The binder covers a largely hydrophobic patch on ferrous iron transport protein A from Bacillota, where an exposed strand runs between helical residues on one side and a loop on the other. The binder is a nanobody, and it reaches this surface with its CDR2 and CDR3 loops.

Target sequence: MKTIVKSLTGRRCLYDMQKKCCCRVVSIPDHPLLDSLGICSDAVITVENKYKFGGPVLLKIDTATVAIGKDIAEQILVEEVAV

Starting nanobody: QVQLQESGGGLVQAGGSLRLSCTVSGRTSSTYNLGWFRQAAGKGREFVAAMDWSSGYTYHTDSVKGRFTISKDSAKNTMYLQMNSLKPEDTAVYYCAHLSSVILVMNSSYFDNWGQGTQVTVSS

Backbone model:
């Protein structure tokens, strides 16, 4: 099993991330619920699952699972982080 | 103003089945989520399942996957929870809840309207 070193590939939108990936948030759109959930700059989040064909991305956050639709997930910039 | 009415609770033996209903009335936006939560005696409200009403995407907590199925009848503005293979640990008051948000948070504190609840009791 290879250890994933923090990528130099730069920023990607959350919607494009693979399930089970751990990501650091770079920026978010202006949506008041995101910040209140702790989805904010430098937060570390996990992509729990992803629905096919434009479906939502499921994130695991400390106290809850959150489903975020494609439109919002495409506006959240992240970078993959290593274990 | 959104109003929610649950029905279908009752007493059932372990291994049995029940179907809960939640009828939505009043003014809603075109985009909302409906969820099922449950509260066992002395515990907080626990997420069970939810549905994005317009898209039909459904979500289930791991402990009920494969046993519980969420569905809807759009003509009746009614969401259902089909509960199969019931276990004593499923005993709880089951609540229907409404969330007018495109972001679904699977935590009871984020849902804005609640039904009165219906008791489900599973005997061993």
């Amino acid at each position: 099993m290879k250890t994933i070193v923090k990528s130099l590939t730069g920023r990607r939108c959350l919607y494009d991330m693979q399930k089970k990936c751990c990501c650091r948030v770079v920026s978010i759109p202006d949506h008041p619920l995101l910040d209140s959930l702790g989805i904010c700059s430098d937060a570390v989040i996990t992509v729990e699952n992803k629905y096919k064909f434009g479906g939502p991305v499921l994130l695991k956050i400390d106290t809850a699972t959150v489903a975020i639709g494609k439109d919002i997930a495409e506006q959240i910039l992240v970078e993959e982080v290593a274990v | 103003q959104v109003q929610l009415q649950e029905s279908g609770g009752g007493l059932v033996q372990a291994g049995g089945s029940l179907r809960l209903s939640c009828t939505v009335s009043g003014r809603t936006s075109s985009t909302y989520n409906l969820g099922w939560f449950r509260q066992a005696a002395g515990k907080g409200r626990e997420f069970v399942a939810a549905m994005d009403w317009s898209s039909g995407y459904t979500y289930h907590t791991d402990s009920v996957k494969g046993r519980f199925t969420i569905s809807k009848d759009s003509a009746k503005n009614t969401m259902y929870l089909q509960m199969n293979s019931l276990k004593p640990e499923d005993t709880a008051v089951y609540y229907c809840a409404h969330l007018s948000s495109v972001i679904l948070v699977m935590n009871s504190s984020y849902f804005d309207n609640w039904g009165q609840g219906t008791q489900v009791t599973v005997s061993s």

All structures and binding outcomes here are computer predictions, and none was measured. Residues are numbered sequentially along each chain, without an antibody numbering scheme. Each variant was compared with the baseline, the best design up to that point.

## Leucine at 106

The CDR3 mutation p.Met106Leu was predicted to bind worse. Both residues lay against the target's Thr65 and made a backbone-to-backbone hydrogen bond with it. The unchanged contacts leave the drop unexplained, though branched leucine may fit less comfortably than flexible methionine.

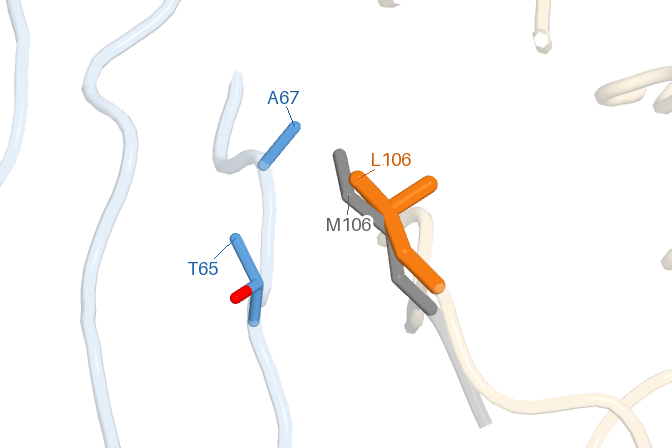
Close-up of p.Met106Leu by Thr65 and Ala67, with the old side chain gray, the new one orange and target residues blue. Only one of the repeated predictions is pictured each time, with dashes for its possible hydrogen bonds; a bond that most other predictions lack is treated as absent in the text.

## Leucine at 59

With p.Tyr59Leu in CDR2, computed binding went down sharply. The tyrosine had rested against the target's Tyr51, Pro56, Leu58 and Ala67, whereas the variant could not be placed reliably. Leucine is hydrophobic too, but probably lacks the broad, flat face needed to span that surface.

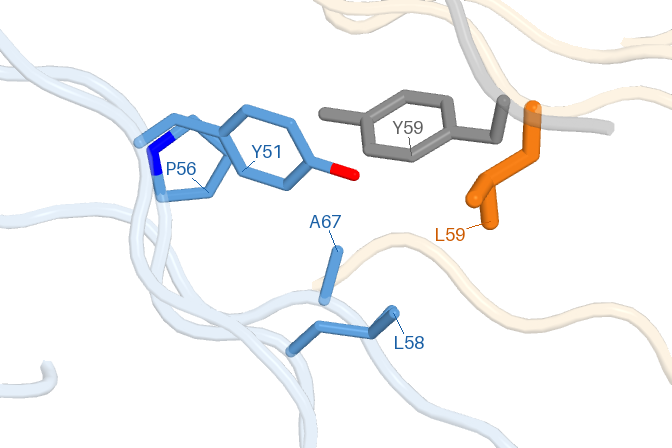
p.Tyr59Leu with the target's Tyr51, Pro56, Leu58 and Ala67.

## Glutamine at 110

The model made binding far less likely for p.Tyr110Gln. In the baseline, this CDR3 tyrosine covered the target's helical Leu33 and Leu37. No dependable complex emerged with glutamine, whose polar amide is presumably a poor partner for leucines.

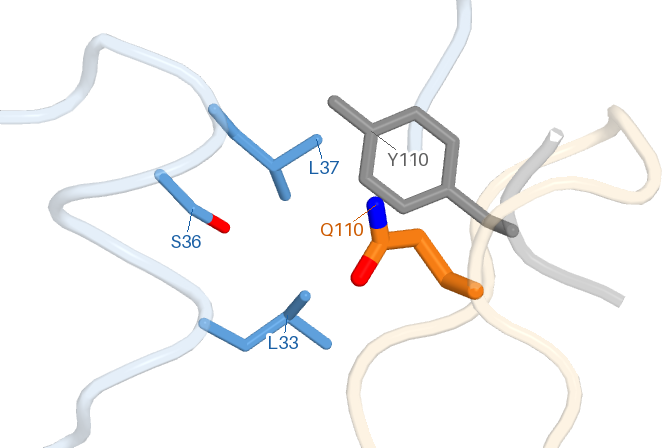
p.Tyr110Gln near the target's Leu33, Ser36 and Leu37.

## Methionine at 104

The p.Leu104Met variant was predicted to bind better and became the baseline. Like leucine, methionine leaned on the target's Ala67 and hydrogen-bonded to it through the backbone. The contacts show no cause for the gain; an unbranched chain may simply settle more easily over the small alanine.

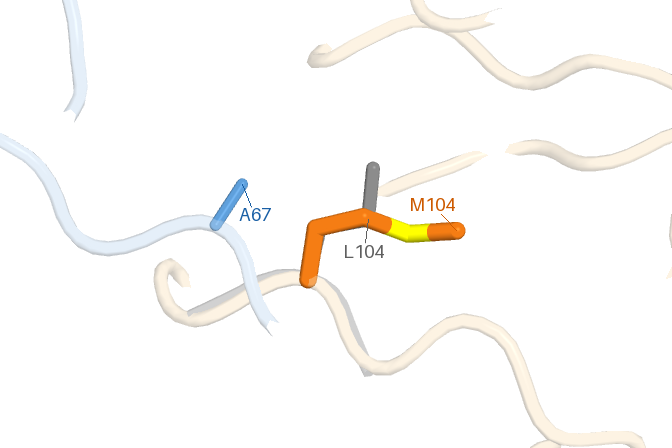
p.Leu104Met beside the target's Ala67.

## Leucine at 105

Computed binding fell steeply with p.Val105Leu. The CDR3 valine had nestled against the target's Leu37 and Val66, between helix and strand, and the variant's binding mode was uncertain. One extra carbon and a shifted branch point may be more than this space accepts.

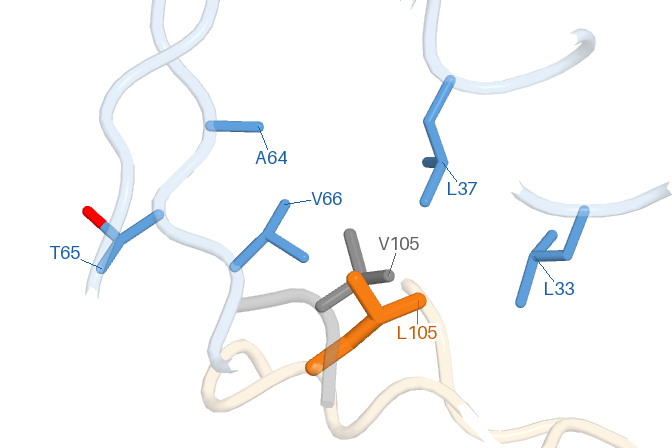
p.Val105Leu among the target's Leu33, Leu37, Ala64, Thr65 and Val66.

## Asparagine at 59

The p.Tyr59Asn variant was predicted to bind much worse. Asparagine made a hydrogen bond to the target's Tyr51 but gave up the ring's packing. The binder's Thr58 also lost its backbone hydrogen bond to Tyr51, while its Val102 moved against the target's Ile72. The new contacts apparently could not replace a broad aromatic surface.

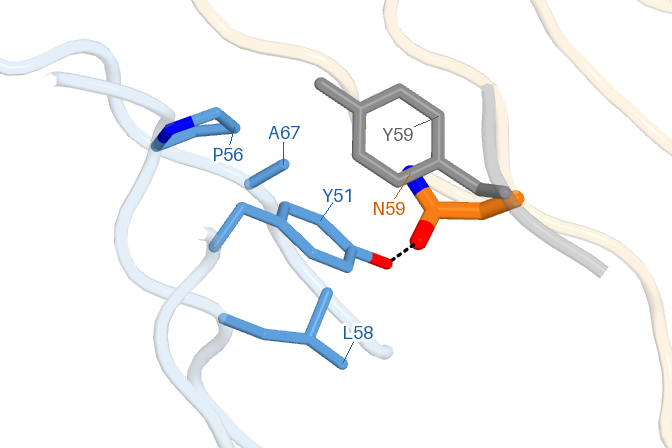
p.Tyr59Asn with the target's Tyr51, Pro56, Leu58 and Ala67.

## Histidine at 107

By the model, p.Asn107His was less likely to bind. This CDR3 asparagine had hydrogen-bonded to the backbone of the target's Thr63, while histidine only grazed Ala64. The ring probably could not put a polar group where the small amide had held one.

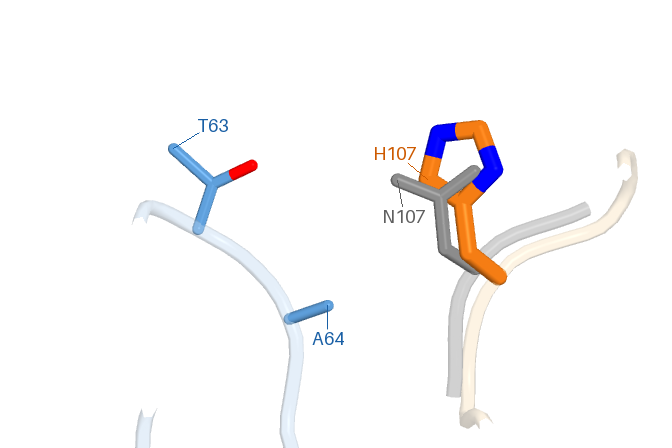
p.Asn107His next to the target's Thr63 and Ala64.

## Isoleucine at 102

With p.Val102Ile in CDR3, computed binding went down. Valine had only brushed the target's His31, Ala67 and Ile72, and isoleucine made firmer contact with Ile72. That did not help, suggesting that extra hydrophobic bulk has little value here.

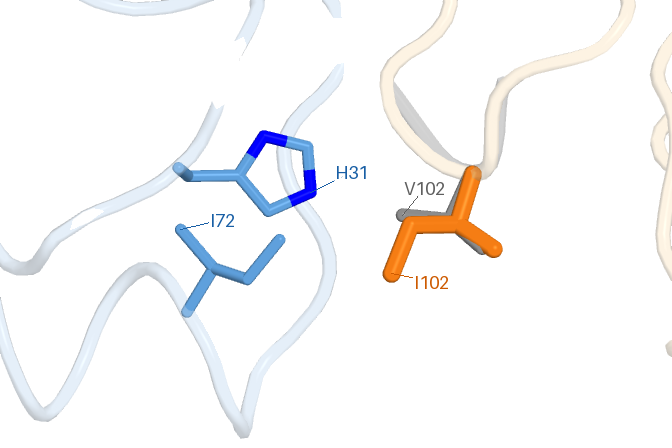
p.Val102Ile by the target's His31 and Ile72.

## Tyrosine at 107

The p.Asn107Tyr variant was far less likely to bind, by the model. Where asparagine had bonded to the backbone of the target's Thr63, tyrosine left no trustworthy structure to inspect. Together with histidine, it suggests that rings suit this spot poorly, the larger one especially.

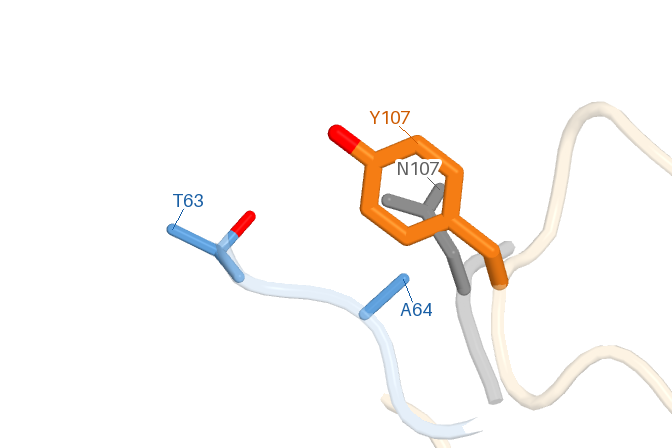
p.Asn107Tyr next to the target's Thr63 and Ala64.

## Methionine at 101

Predicted binding was worse with p.Ser101Met. The CDR3 serine had scarcely reached the target's Leu33, and methionine settled against it. The contacts do not explain why this seemingly well-matched hydrophobic pairing lost out.

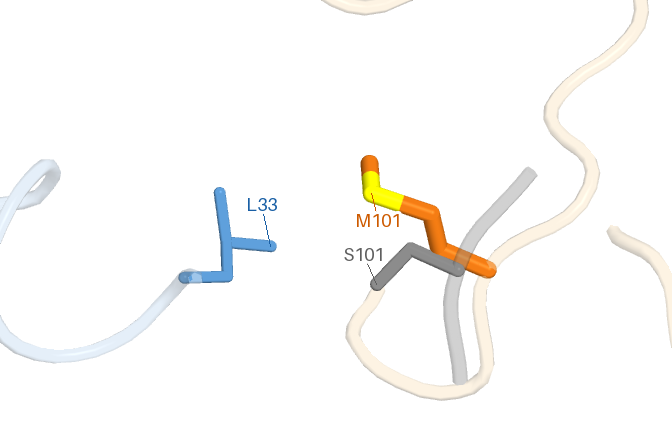
p.Ser101Met beside the target's Leu33.

## Isoleucine at 59

Computed binding dropped heavily for p.Tyr59Ile. The model could not settle on an arrangement to replace the one with tyrosine against the target's Tyr51, Pro56, Leu58 and Ala67. As with leucine, hydrophobicity without a ring seemed insufficient.

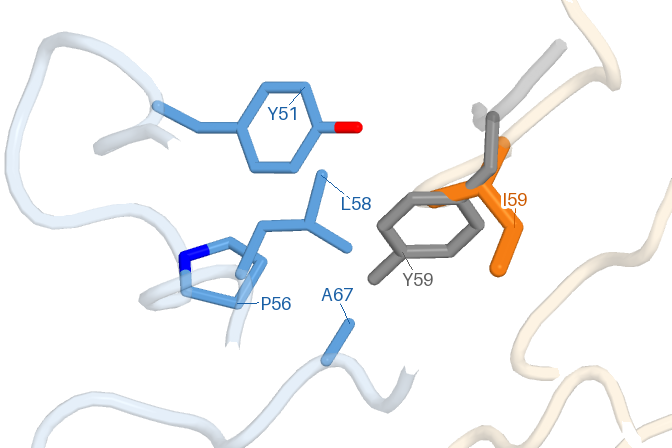
p.Tyr59Ile with the target's Tyr51, Pro56, Leu58 and Ala67.

## Phenylalanine at 59

The p.Tyr59Phe variant was predicted to bind worse, though the loss was smaller than with the earlier replacements here. Phenylalanine kept all of tyrosine's packing partners. The binder's Thr58 lost its backbone hydrogen bond to the target's Tyr51, and its Tyr57 gained one to the backbone of the target's Lys52. The ring seems to do most of the work, with the hydroxyl perhaps helping to position CDR2.

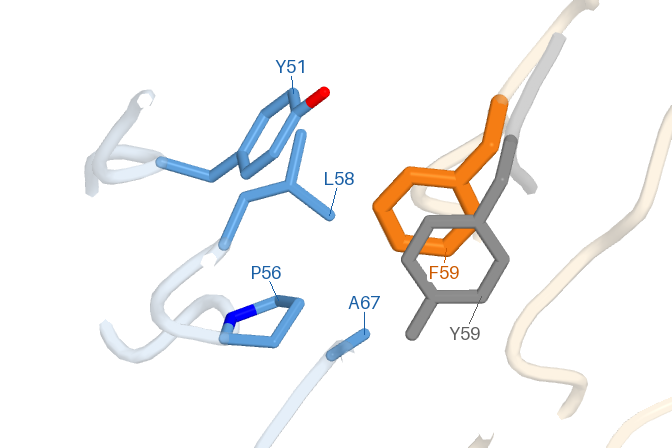
p.Tyr59Phe with the target's Tyr51, Pro56, Leu58 and Ala67.

## Histidine at 110

For p.Tyr110His, the model made binding much less likely. Tyrosine had covered the target's Leu33 and Leu37, but the histidine variant had no well-defined placement. Its ring is smaller and more polar, so this result and glutamine's both point to a need for substantial nonpolar surface.

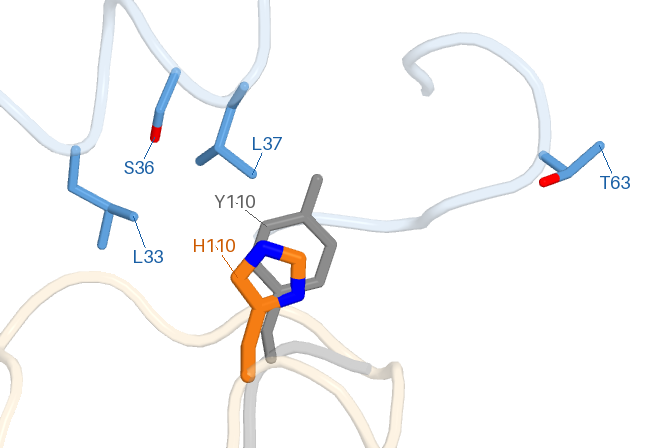
p.Tyr110His near the target's Leu33, Ser36, Leu37 and Thr63.

## Proline at 105

Computed binding declined with p.Val105Pro. Proline kept contact with the target's Leu37 but lost Val66. New hydrogen bonds, from the binder's Tyr57 to the target's Lys52 backbone and between the backbones of binder Val102 and target Gly69, did not compensate. With leucine also disfavored, the site appears selective for valine's shape.

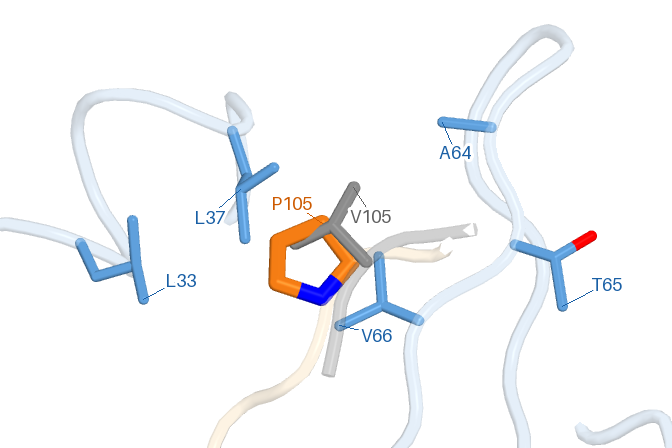
p.Val105Pro among the target's Leu33, Leu37, Ala64, Thr65 and Val66.

## Lysine at 59

The p.Tyr59Lys variant was predicted to bind far worse, and its position on the target was unresolved. A flexible, charged chain is probably a poor substitute for a ring lying against the target's Tyr51, Pro56, Leu58 and Ala67.

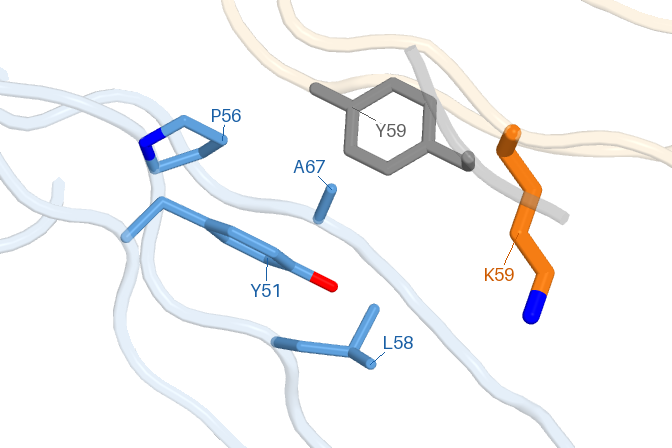
p.Tyr59Lys with the target's Tyr51, Pro56, Leu58 and Ala67.

## Threonine at 59

Binding became far less likely, by the model, with p.Tyr59Thr. No credible complex was found. Threonine offers a hydroxyl, but is presumably too short to cover the target surface from Tyr51 to Ala67 as tyrosine had.

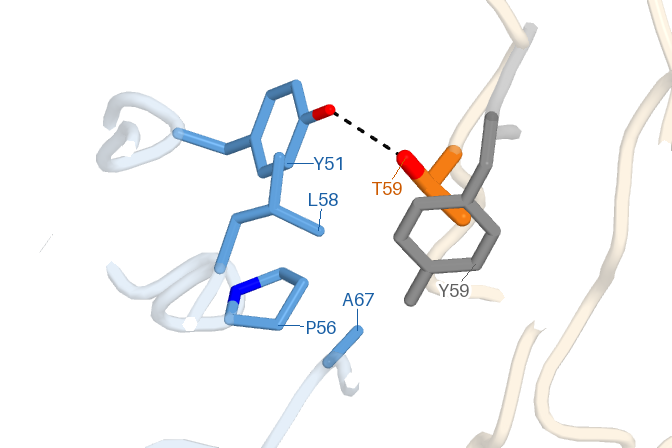
p.Tyr59Thr with the target's Tyr51, Pro56, Leu58 and Ala67.

## Asparagine at 103

Computed binding plunged with p.Ile103Asn. This CDR3 isoleucine had sat among the target's His31, Leu33, Leu34 and Ile72, and the variant could not be docked with any certainty. Burying an amide in that mostly nonpolar pocket would likely cost hydrogen bonds to water with little in return.

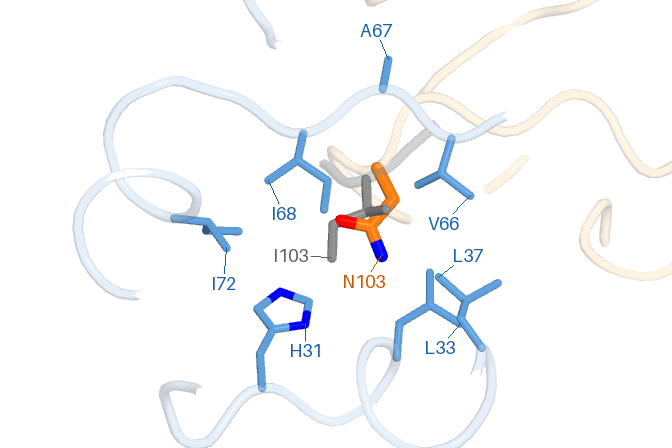
p.Ile103Asn, laid onto the earlier design's pose, with the target's His31, Leu33, Leu37, Val66 and Ile72.

## Aspartate at 102

The p.Val102Asp variant was predicted to bind far better and became the baseline. Valine's glancing contacts gave way to a hydrogen bond with the target's His31, although the binder's Tyr110 lost contact with the target's Leu33. A carboxylate is a natural partner for histidine, particularly if the ring is protonated. Given the isoleucine result, this position seems to reward a specific polar interaction over added bulk.

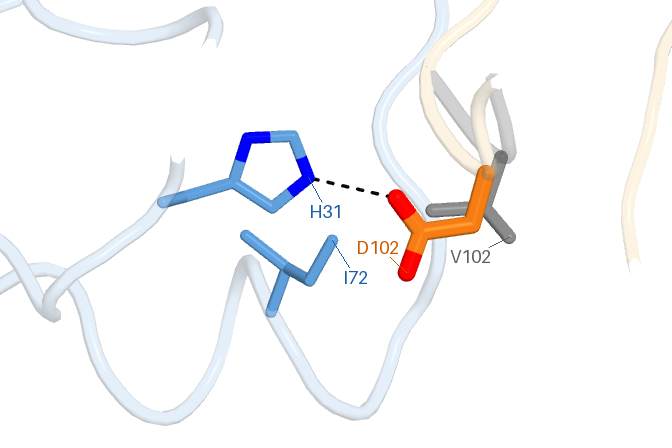
p.Val102Asp by the target's His31 and Ile72.

## The resulting design

The best design overall carried p.Val102Asp/p.Leu104Met. It was predicted to bind far better than the starting nanobody, with a confidently modelled interface.

Final sequence: QVQLQESGGGLVQAGGSLRLSCTVSGRTSSTYNLGWFRQAAGKGREFVAAMDWSSGYTYHTDSVKGRFTISKDSAKNTMYLQMNSLKPEDTAVYYCAHLSSDIMVMNSSYFDNWGQGTQVTVSS

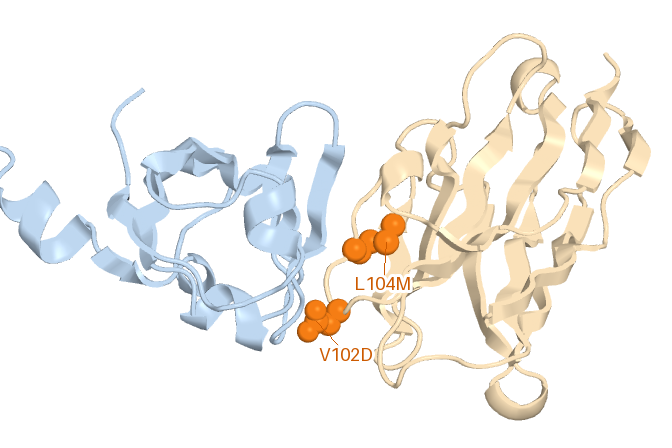
The final complex, with the target pale blue, the binder pale orange and the side chains changed from the start as orange spheres.

## What this target wants

The predictions favor a CDR3 that pairs its backbone with the target's strand, through binder residues 104 and 106 to Ala67 and Thr65, with methionine preferred to leucine at both. Around that pairing, they favor closely fitting hydrophobic side chains: the binder's Ile103 against His31, Leu34 and Ile72, its Val105 against Leu37 and Val66, and its Tyr110 over Leu37. The preferred polar residues are aspartate at 102, facing the target's His31, and the compact asparagine at 107.

In CDR2, the model favors an aromatic ring at 59, ideally tyrosine, against the target's Tyr51, Pro56 and Ala67. The binder's Tyr57 and Thr58 also hold the Tyr51 loop, but were never varied.

The predictions argue against losing the ring at 59, polar replacements at 103 or 110, reshaping 105, rings at 107, and extra hydrophobic bulk at 101 or 102. Several variants gained a contact and still lost computed binding, so a new contact alone was a poor guide to improvement.